Researcher: The target is a TNase-like domain-containing protein from a Gemmatimonadaceae bacterium: MPYAKFPPPEWYWRFPVREYVRALDGDTFRVLIDQGDSDYSMVTVRLEGIDCYELGDPNGKGIEAAAFADYRMLAARSITIETTDARERYTFGRYRGLVFCDGKNLADLLRAAGYEKPGDSA

The starting minibinder is: MAEDGRLTPEDLERIRRFDGSSEERLALAARLAGENAVAYARNGEDPDEADERFMENLRAIRRLR

In silico complex, binder last:
């Protein structure tokens, strides 16, 4: 049988989050996503467009970032994920994408709260 | 949990008396701050004000040290 592998789309779908599990750190989350047609996947999502302080940050900013993201996710009435690079996600079982809490970009919320590491670029 | 989203005196005392590493203590404090902020947001309050409550709670935690 012929086999074809197509390039990953740069940006082609959104997934509603069916269940939020927890923040692994400020920019990495475990969620159950609705992929349509009654197909759900438990995945790890890495937030695109920000690099938060690491959990080991000596000033505790990574612990704070994870708690802030966790609170916004838990308080949200609706969470959606938009993928930006599907190829790498399929290799490691992780998604990279934008996360929206009630329509607000979580990366922007984290940045405004001061949890982006200095010197990082998107 | 306080209805105004702020850490209660009981929360602050629990954090102050916590017997573990400084990282574990901060994790407890940040979790309590988040739980109070979630409760505040879910009571129909402005979500932007809930962020402010979270940050106020973290400032209060930092004053304990």
């Amino acid at each position: 049988m012929p086999y074809a592998k197509f390039p990953p789309p740069e940006w082609y779908w959104r997934f509603p989050v069916r269940e939020y599990v927890r923040a692994l750190d400020g920019d990495t989350f475990r969620v159950l996503i609705d992929q349509g047609d009654s197909d759900y996947s438990m995945v790890t999502v890495r937030l695109e467009g920000i690099d938060c302080y690491e959990l080991g940050d000596p000033n505790g900013k990574g612990i704070e970032a994870a708690a802030f993201a966790d609170y916004r996710m838990l308080a949200a009435r609706s969470i959606t994920i938009e993928t930006t690079d599907a190829r790498e996600r399929y290799t490691f079982g992780r998604y990279r994408g934008l996360v929206f809490c009630d329509g607000k970009n979580l990366a922007d919320l984290l940045r405004a709260a001061g949890y982006e590491k200095p010197g990082d670029s998107a | 949990m306080a209805e105004d989203g702020r850490l209660t005196p009981e929360d602050l005392e629990r954090i102050r008396r916590f017997d573990g590493s400084s990282e574990e203590r901060l994790a407890l404090a940040a979790r309590l701050a988040g739980e109070n902020a979630v409760a505040y947001a879910r009571n129909g309050e402005d979500p932007d004000e809930a962020d402010e409550r979270f940050m106020e709670n973290l400032r209060a935690i930092r004053r304990l040290r």

Modeller: Every structure and binding effect here is predicted, not measured.

Researcher: In the first trial, what do the binder edits valine 38 to isoleucine, alanine 50 to phenylalanine and aspartate 51 to glutamate do to the complex's strength?

Modeller: They are predicted to weaken it greatly. The longer Glu51 keeps Asp51's salt bridge to target Arg72 but loses its hydrogen bonding to target Tyr71. Phe50 reaches Arg72, Ile38 leaves target Ala75, and binder Ala37 and Phe54 lose Tyr71. Added bulk may disturb the fit around that ring. The starting design remains the incumbent.

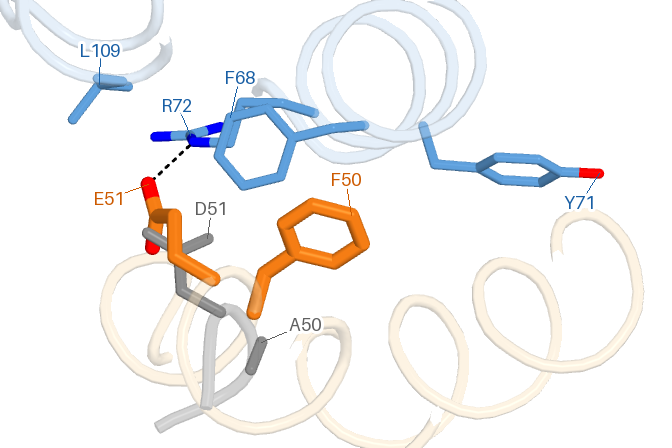
Aspartate 51 to glutamate and alanine 50 to phenylalanine near target Phe68, Tyr71 and Arg72, with old side chains gray, new ones orange and target residues blue. Dashes in these pictures mark polar contacts in a single prediction; the discussion ignores those that don't recur across predictions.

Researcher: What affinity change is expected from alanine 37 to tyrosine, valine 38 to isoleucine and alanine 41 to aspartate?

Modeller: A large predicted decrease, with no reliable binding pose. In the incumbent, Ala37 and Val38 lie against target Tyr71, and Ala41 grazes target Ala75. Larger or charged groups may not fit this nonpolar patch.

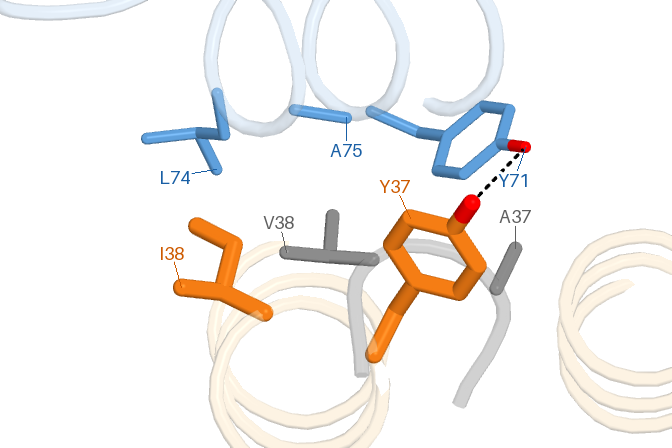
Valine 38 to isoleucine and alanine 37 to tyrosine beside target Tyr71, Leu74 and Ala75.

Researcher: Do glutamate 23 to aspartate, leucine 26 to lysine and leucine 58 to glutamate affect binding?

Modeller: They seem to: predicted binding weakens sharply, and the pose becomes uncertain. Glu23 and Leu26 normally cover target Ile63, a poor partner for lysine's charge. Leu58 rests on target Glu64, which a glutamate could repel.

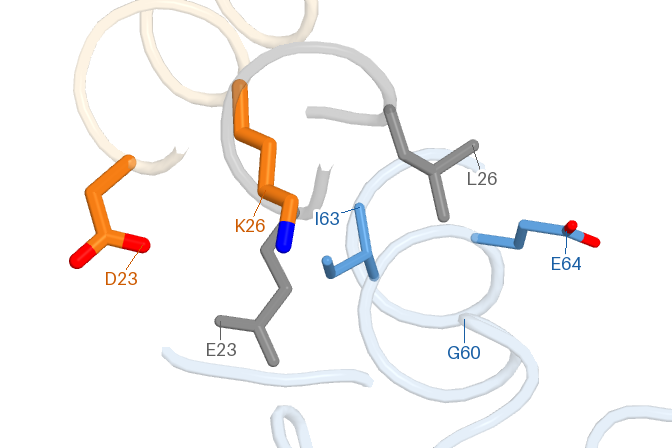
Leucine 26 to lysine and glutamate 23 to aspartate, overlaid on the earlier pose near target Gly60, Ile63 and Glu64.

Researcher: Are valine 38 to isoleucine, alanine 41 to proline and methionine 55 to arginine a gain or a loss?

Modeller: Seemingly a heavy loss, with no dependable pose predicted. Proline could distort the binder's second helix, while arginine puts a charge where Met55 meets target Tyr115.

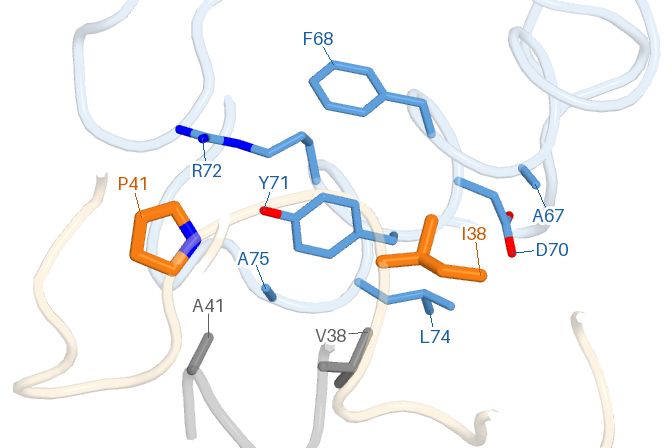
Valine 38 to isoleucine and alanine 41 to proline, overlaid on the earlier pose near target Tyr71, Leu74 and Ala75.

Researcher: Predict the consequence for target engagement of leucine 26 to arginine, alanine 37 to methionine and arginine 42 to glutamine.

Modeller: Probably far weaker engagement; the binder cannot be placed reliably. A charge again replaces the leucine on target Ile63, methionine may crowd target Tyr71, and the shorter glutamine may miss Arg42's hydrogen bond to the backbone of target Leu74.

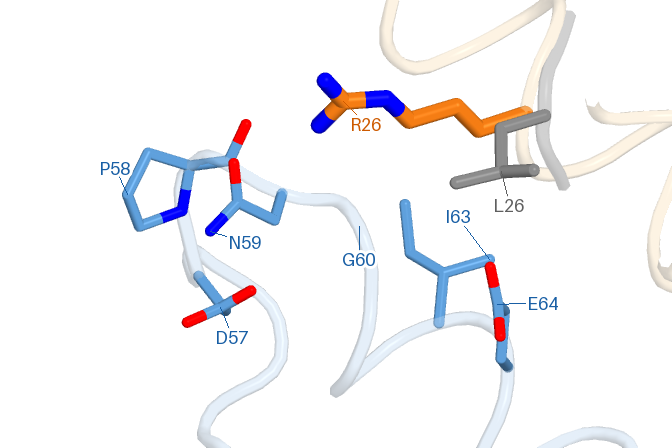
Leucine 26 to arginine, overlaid on the earlier pose near target Gly60, Ile63 and Glu64.

Researcher: With glutamate 23 to alanine, alanine 30 to methionine and leucine 58 to isoleucine, is binding tighter or looser than the incumbent's?

Modeller: Tighter, in the prediction. Ala30 only brushes the target, whereas Met30 lies against target Glu64 and Ala67, plausibly filling spare room with its flexible, nonpolar chain. Ile58 keeps leucine's contact with Glu64, and Ala23 lets go of target Ile63. No edit can be credited alone, and all three enter the new incumbent.

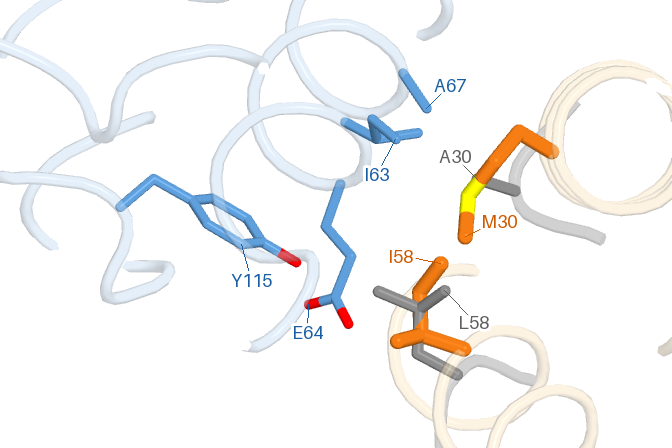
Alanine 30 to methionine and leucine 58 to isoleucine near target Ile63, Glu64 and Ala67.

Researcher: What do leucine 26 to isoleucine, alanine 37 to threonine and proline 47 to asparagine do to the complex's strength?

Modeller: Nothing notable is predicted. Ile26 still meets target Ile63, and Thr37 still meets target Tyr71, as suits modest changes in shape. Asn47 loses Pro47's backbone hydrogen bond to Tyr71, while binder Arg62 regains one to the backbone of target Asn59. The incumbent stays.

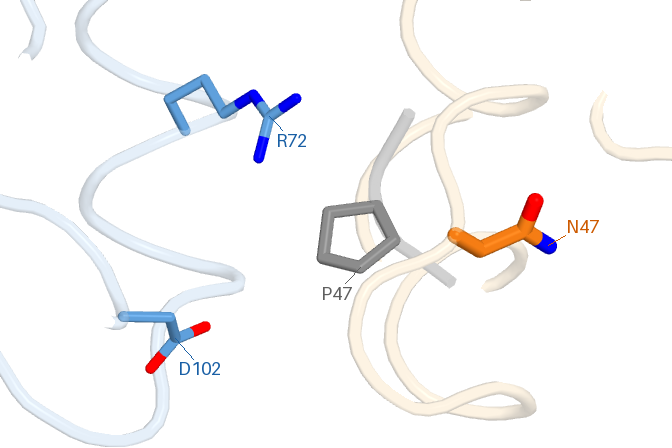
Proline 47 to asparagine near target Arg72 and Asp102.

Researcher: What affinity change is expected from methionine 30 to arginine, alanine 37 to isoleucine and methionine 55 to glutamate?

Modeller: A steep predicted decrease, without a trustworthy pose. Arginine might seem suited to target Glu64, but Met30 also covers the nonpolar target Ala67. Charging both methionine sites may spoil their packing, and Ile37 may crowd target Tyr71.

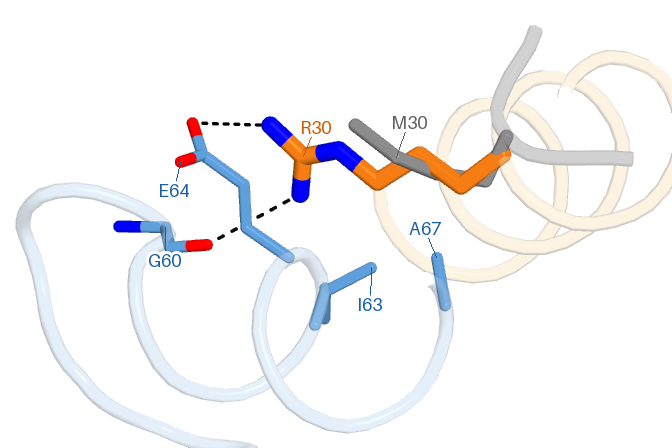
Methionine 30 to arginine near target Ile63, Glu64 and Ala67.

Researcher: Do alanine 37 to valine, phenylalanine 54 to tryptophan and arginine 62 to tyrosine affect binding?

Modeller: They seem to: modelled binding weakens. Val37 stays on target Tyr71. Trp54 keeps phenylalanine's contacts with target Ala67, Phe68 and Tyr71, adding a hydrogen bond to target Tyr115. However, Tyr62 offers only a hydrogen bond to target Glu64 where Arg62 forms a salt bridge, and that lost charge pairing may outweigh the addition.

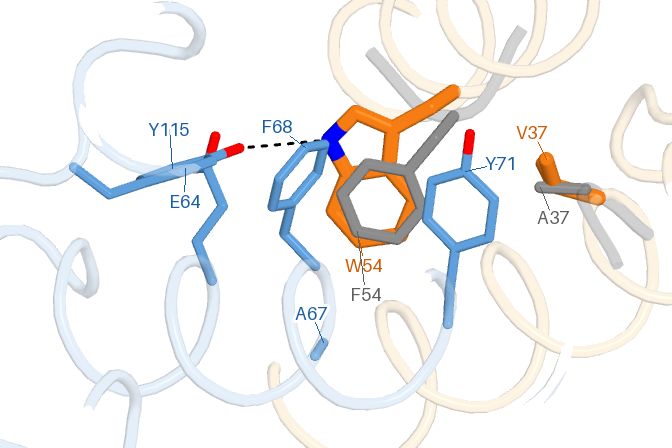
Phenylalanine 54 to tryptophan and alanine 37 to valine near target Phe68, Tyr71 and Tyr115.

Researcher: Are arginine 42 to glutamate, glutamate 45 to alanine and phenylalanine 54 to valine a gain or a loss?

Modeller: Seemingly a large loss, and the predicted pose moves. Glu42 cannot donate arginine's hydrogen bond to the backbone of target Leu74. Val54 keeps target Tyr71 but loses Ala67 and Phe68, probably leaving a gap where the ring sits. Position 45 has no lasting target contact either way.

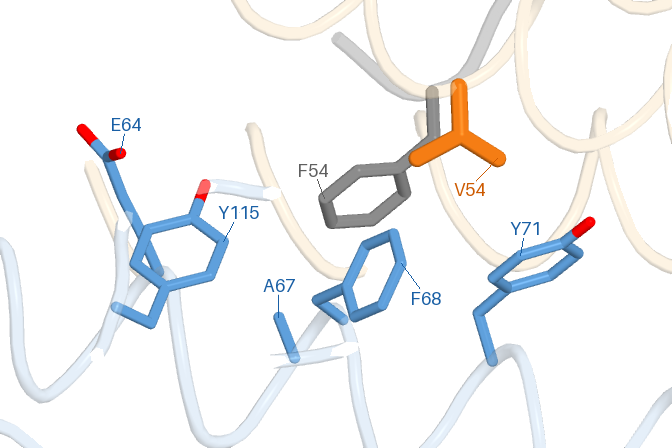
Phenylalanine 54 to valine near target Ala67, Phe68 and Tyr71.

Researcher: Predict the consequence for engagement of glycine 34 to lysine, valine 38 to phenylalanine and arginine 62 to proline.

Modeller: Probably much weaker engagement, with no credible pose. Gly34 skims target Tyr71 and Val38 nestles against it, so long or bulky replacements may collide with the target. Proline also removes the charge that pairs with target Glu64.

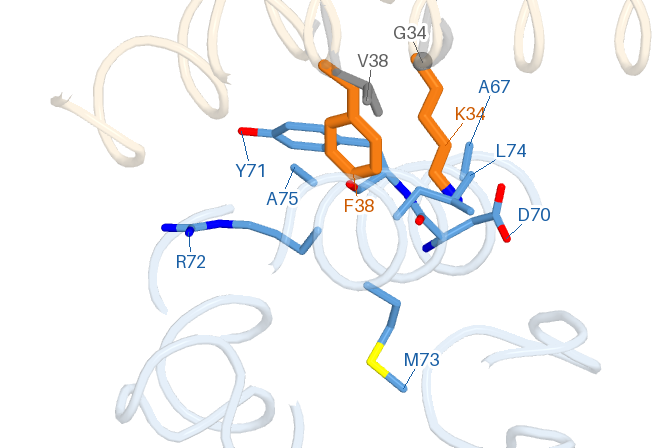
Valine 38 to phenylalanine and glycine 34 to lysine, overlaid on the earlier pose near target Tyr71, Leu74 and Ala75.

Researcher: With glutamate 3 to proline, glutamate 45 to glycine and proline 47 to serine, is binding tighter or looser than the incumbent's?

Modeller: Predicted to be tighter. Ser47 trades proline's backbone hydrogen bond with target Tyr71 for a hydrogen bond to target Lys104, a natural partner for a hydroxyl. Binder Arg42 also reaches the backbone of target Ala76. Loop positions 3 and 45 make no stable target contact, though glycine might let the nearby helix ends settle. All three edits join the incumbent.

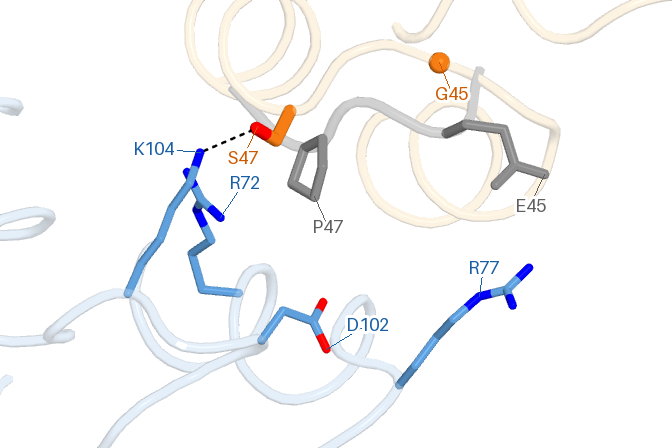
Proline 47 to serine and glutamate 45 to glycine near target Arg72, Asp102 and Lys104.

Researcher: What do aspartate 11 to alanine, leucine 28 to phenylalanine and valine 38 to isoleucine do to the complex's strength?

Modeller: They greatly weaken the modelled complex. Positions 11 and 28 lack steady target contacts, and Ile38 keeps valine's partners. Binder Arg42 loses target Ala76 and binder Ile58 loses target Glu64, but this hardly explains so large a drop.

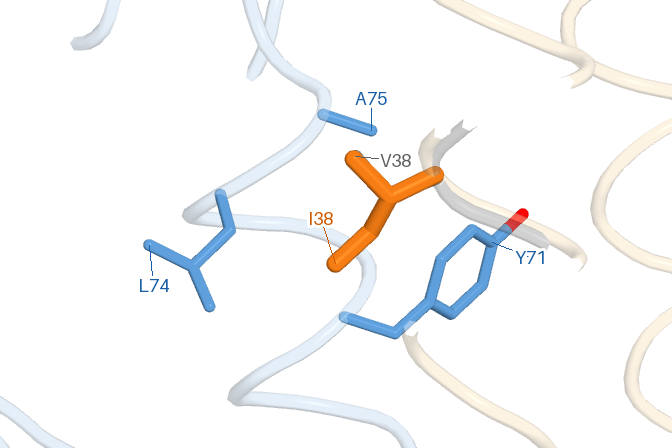
Valine 38 to isoleucine beside target Tyr71, Leu74 and Ala75.

Researcher: What affinity change is expected from leucine 28 to phenylalanine, alanine 37 to serine and valine 38 to isoleucine?

Modeller: A large predicted decrease. Ser37 keeps target Tyr71, Ile38 slips off target Ala75, and the same Arg42 and Ile58 contacts disappear. Isoleucine's extra carbon may nudge the helix, or Phe28 may alter the binder's own packing; these trials cannot separate the two.

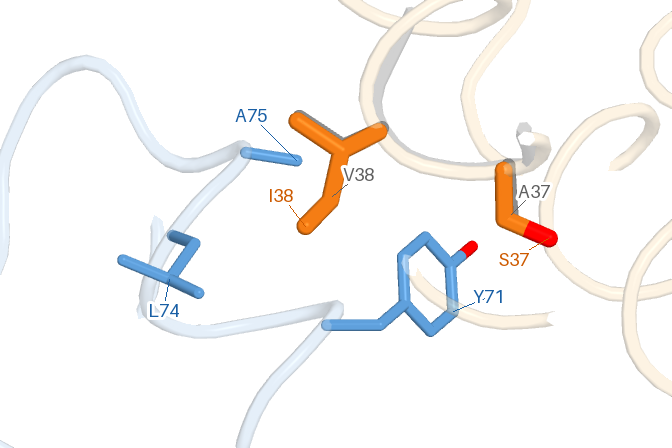
Valine 38 to isoleucine and alanine 37 to serine beside target Tyr71, Leu74 and Ala75.

Researcher: Do alanine 50 to methionine, phenylalanine 54 to histidine and arginine 62 to glutamate affect binding?

Modeller: They seem to: predicted binding weakens greatly. Glu62 faces target Glu64, turning a salt bridge into likely repulsion. The smaller, more polar His54 loses target Ala67. Met50 reaches target Arg72 and Ala75, but positions 50 and 51 both lose backbone hydrogen bonds to target Tyr71.

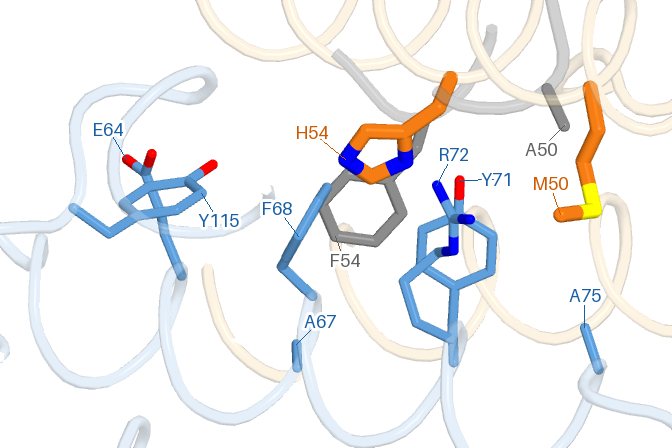
Phenylalanine 54 to histidine and alanine 50 to methionine near target Ala67, Phe68, Tyr71 and Arg72.

Researcher: Are valine 38 to isoleucine, methionine 55 to arginine and isoleucine 58 to arginine a gain or a loss?

Modeller: Seemingly a severe loss, with no convincing pose predicted. Arg58 could in principle pair with target Glu64, but both arginines replace nonpolar packing, including Met55's on target Tyr115. Ile38 may contribute too.

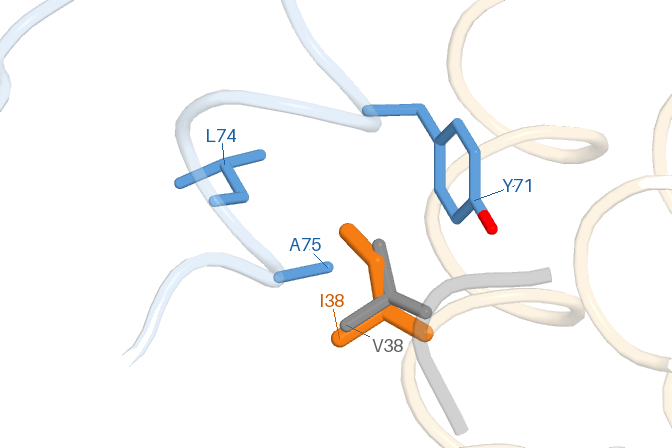
Valine 38 to isoleucine beside target Tyr71, Leu74 and Ala75.

Researcher: Which design is best overall?

Modeller: The incumbent, predicted to bind better than the start and with a confidently modelled interface. It carries Pro3, Ala23, Met30, Gly45, Ser47 and Ile58: MAPDGRLTPEDLERIRRFDGSSAERLALAMRLAGENAVAYARNGGDSDEADERFMENIRAIRRLR

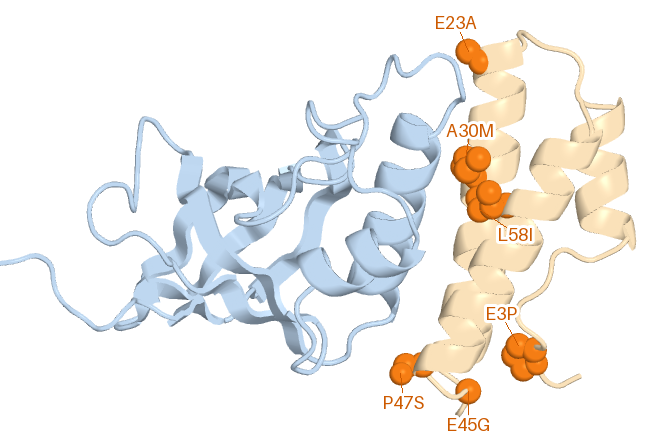
The final complex, with the target pale blue, the binder pale orange and changed side chains as orange spheres.

Researcher: What does this target want from a binder?

Modeller: The predictions favor a close fit around target Tyr71: small residues at binder positions 34, 37 and 50, valine at 38, and phenylalanine at 54, which also covers target Ala67 and Phe68. They favor nonpolar chains at 26, 30, 55 and 58, against target Ile63, Ala67, Tyr115 and Glu64 respectively.

Among polar contacts, they favor binder Asp51 with target Tyr71 and Arg72, Arg62 with target Glu64, Ser47 with target Lys104, and Arg42 with the target backbone at Leu74 and Ala76.

They disfavor charges at the nonpolar positions, acids facing Glu64, and bulk around Tyr71; every variant enlarging Val38 fares far worse. Since edits always come in groups, each preference remains an inference.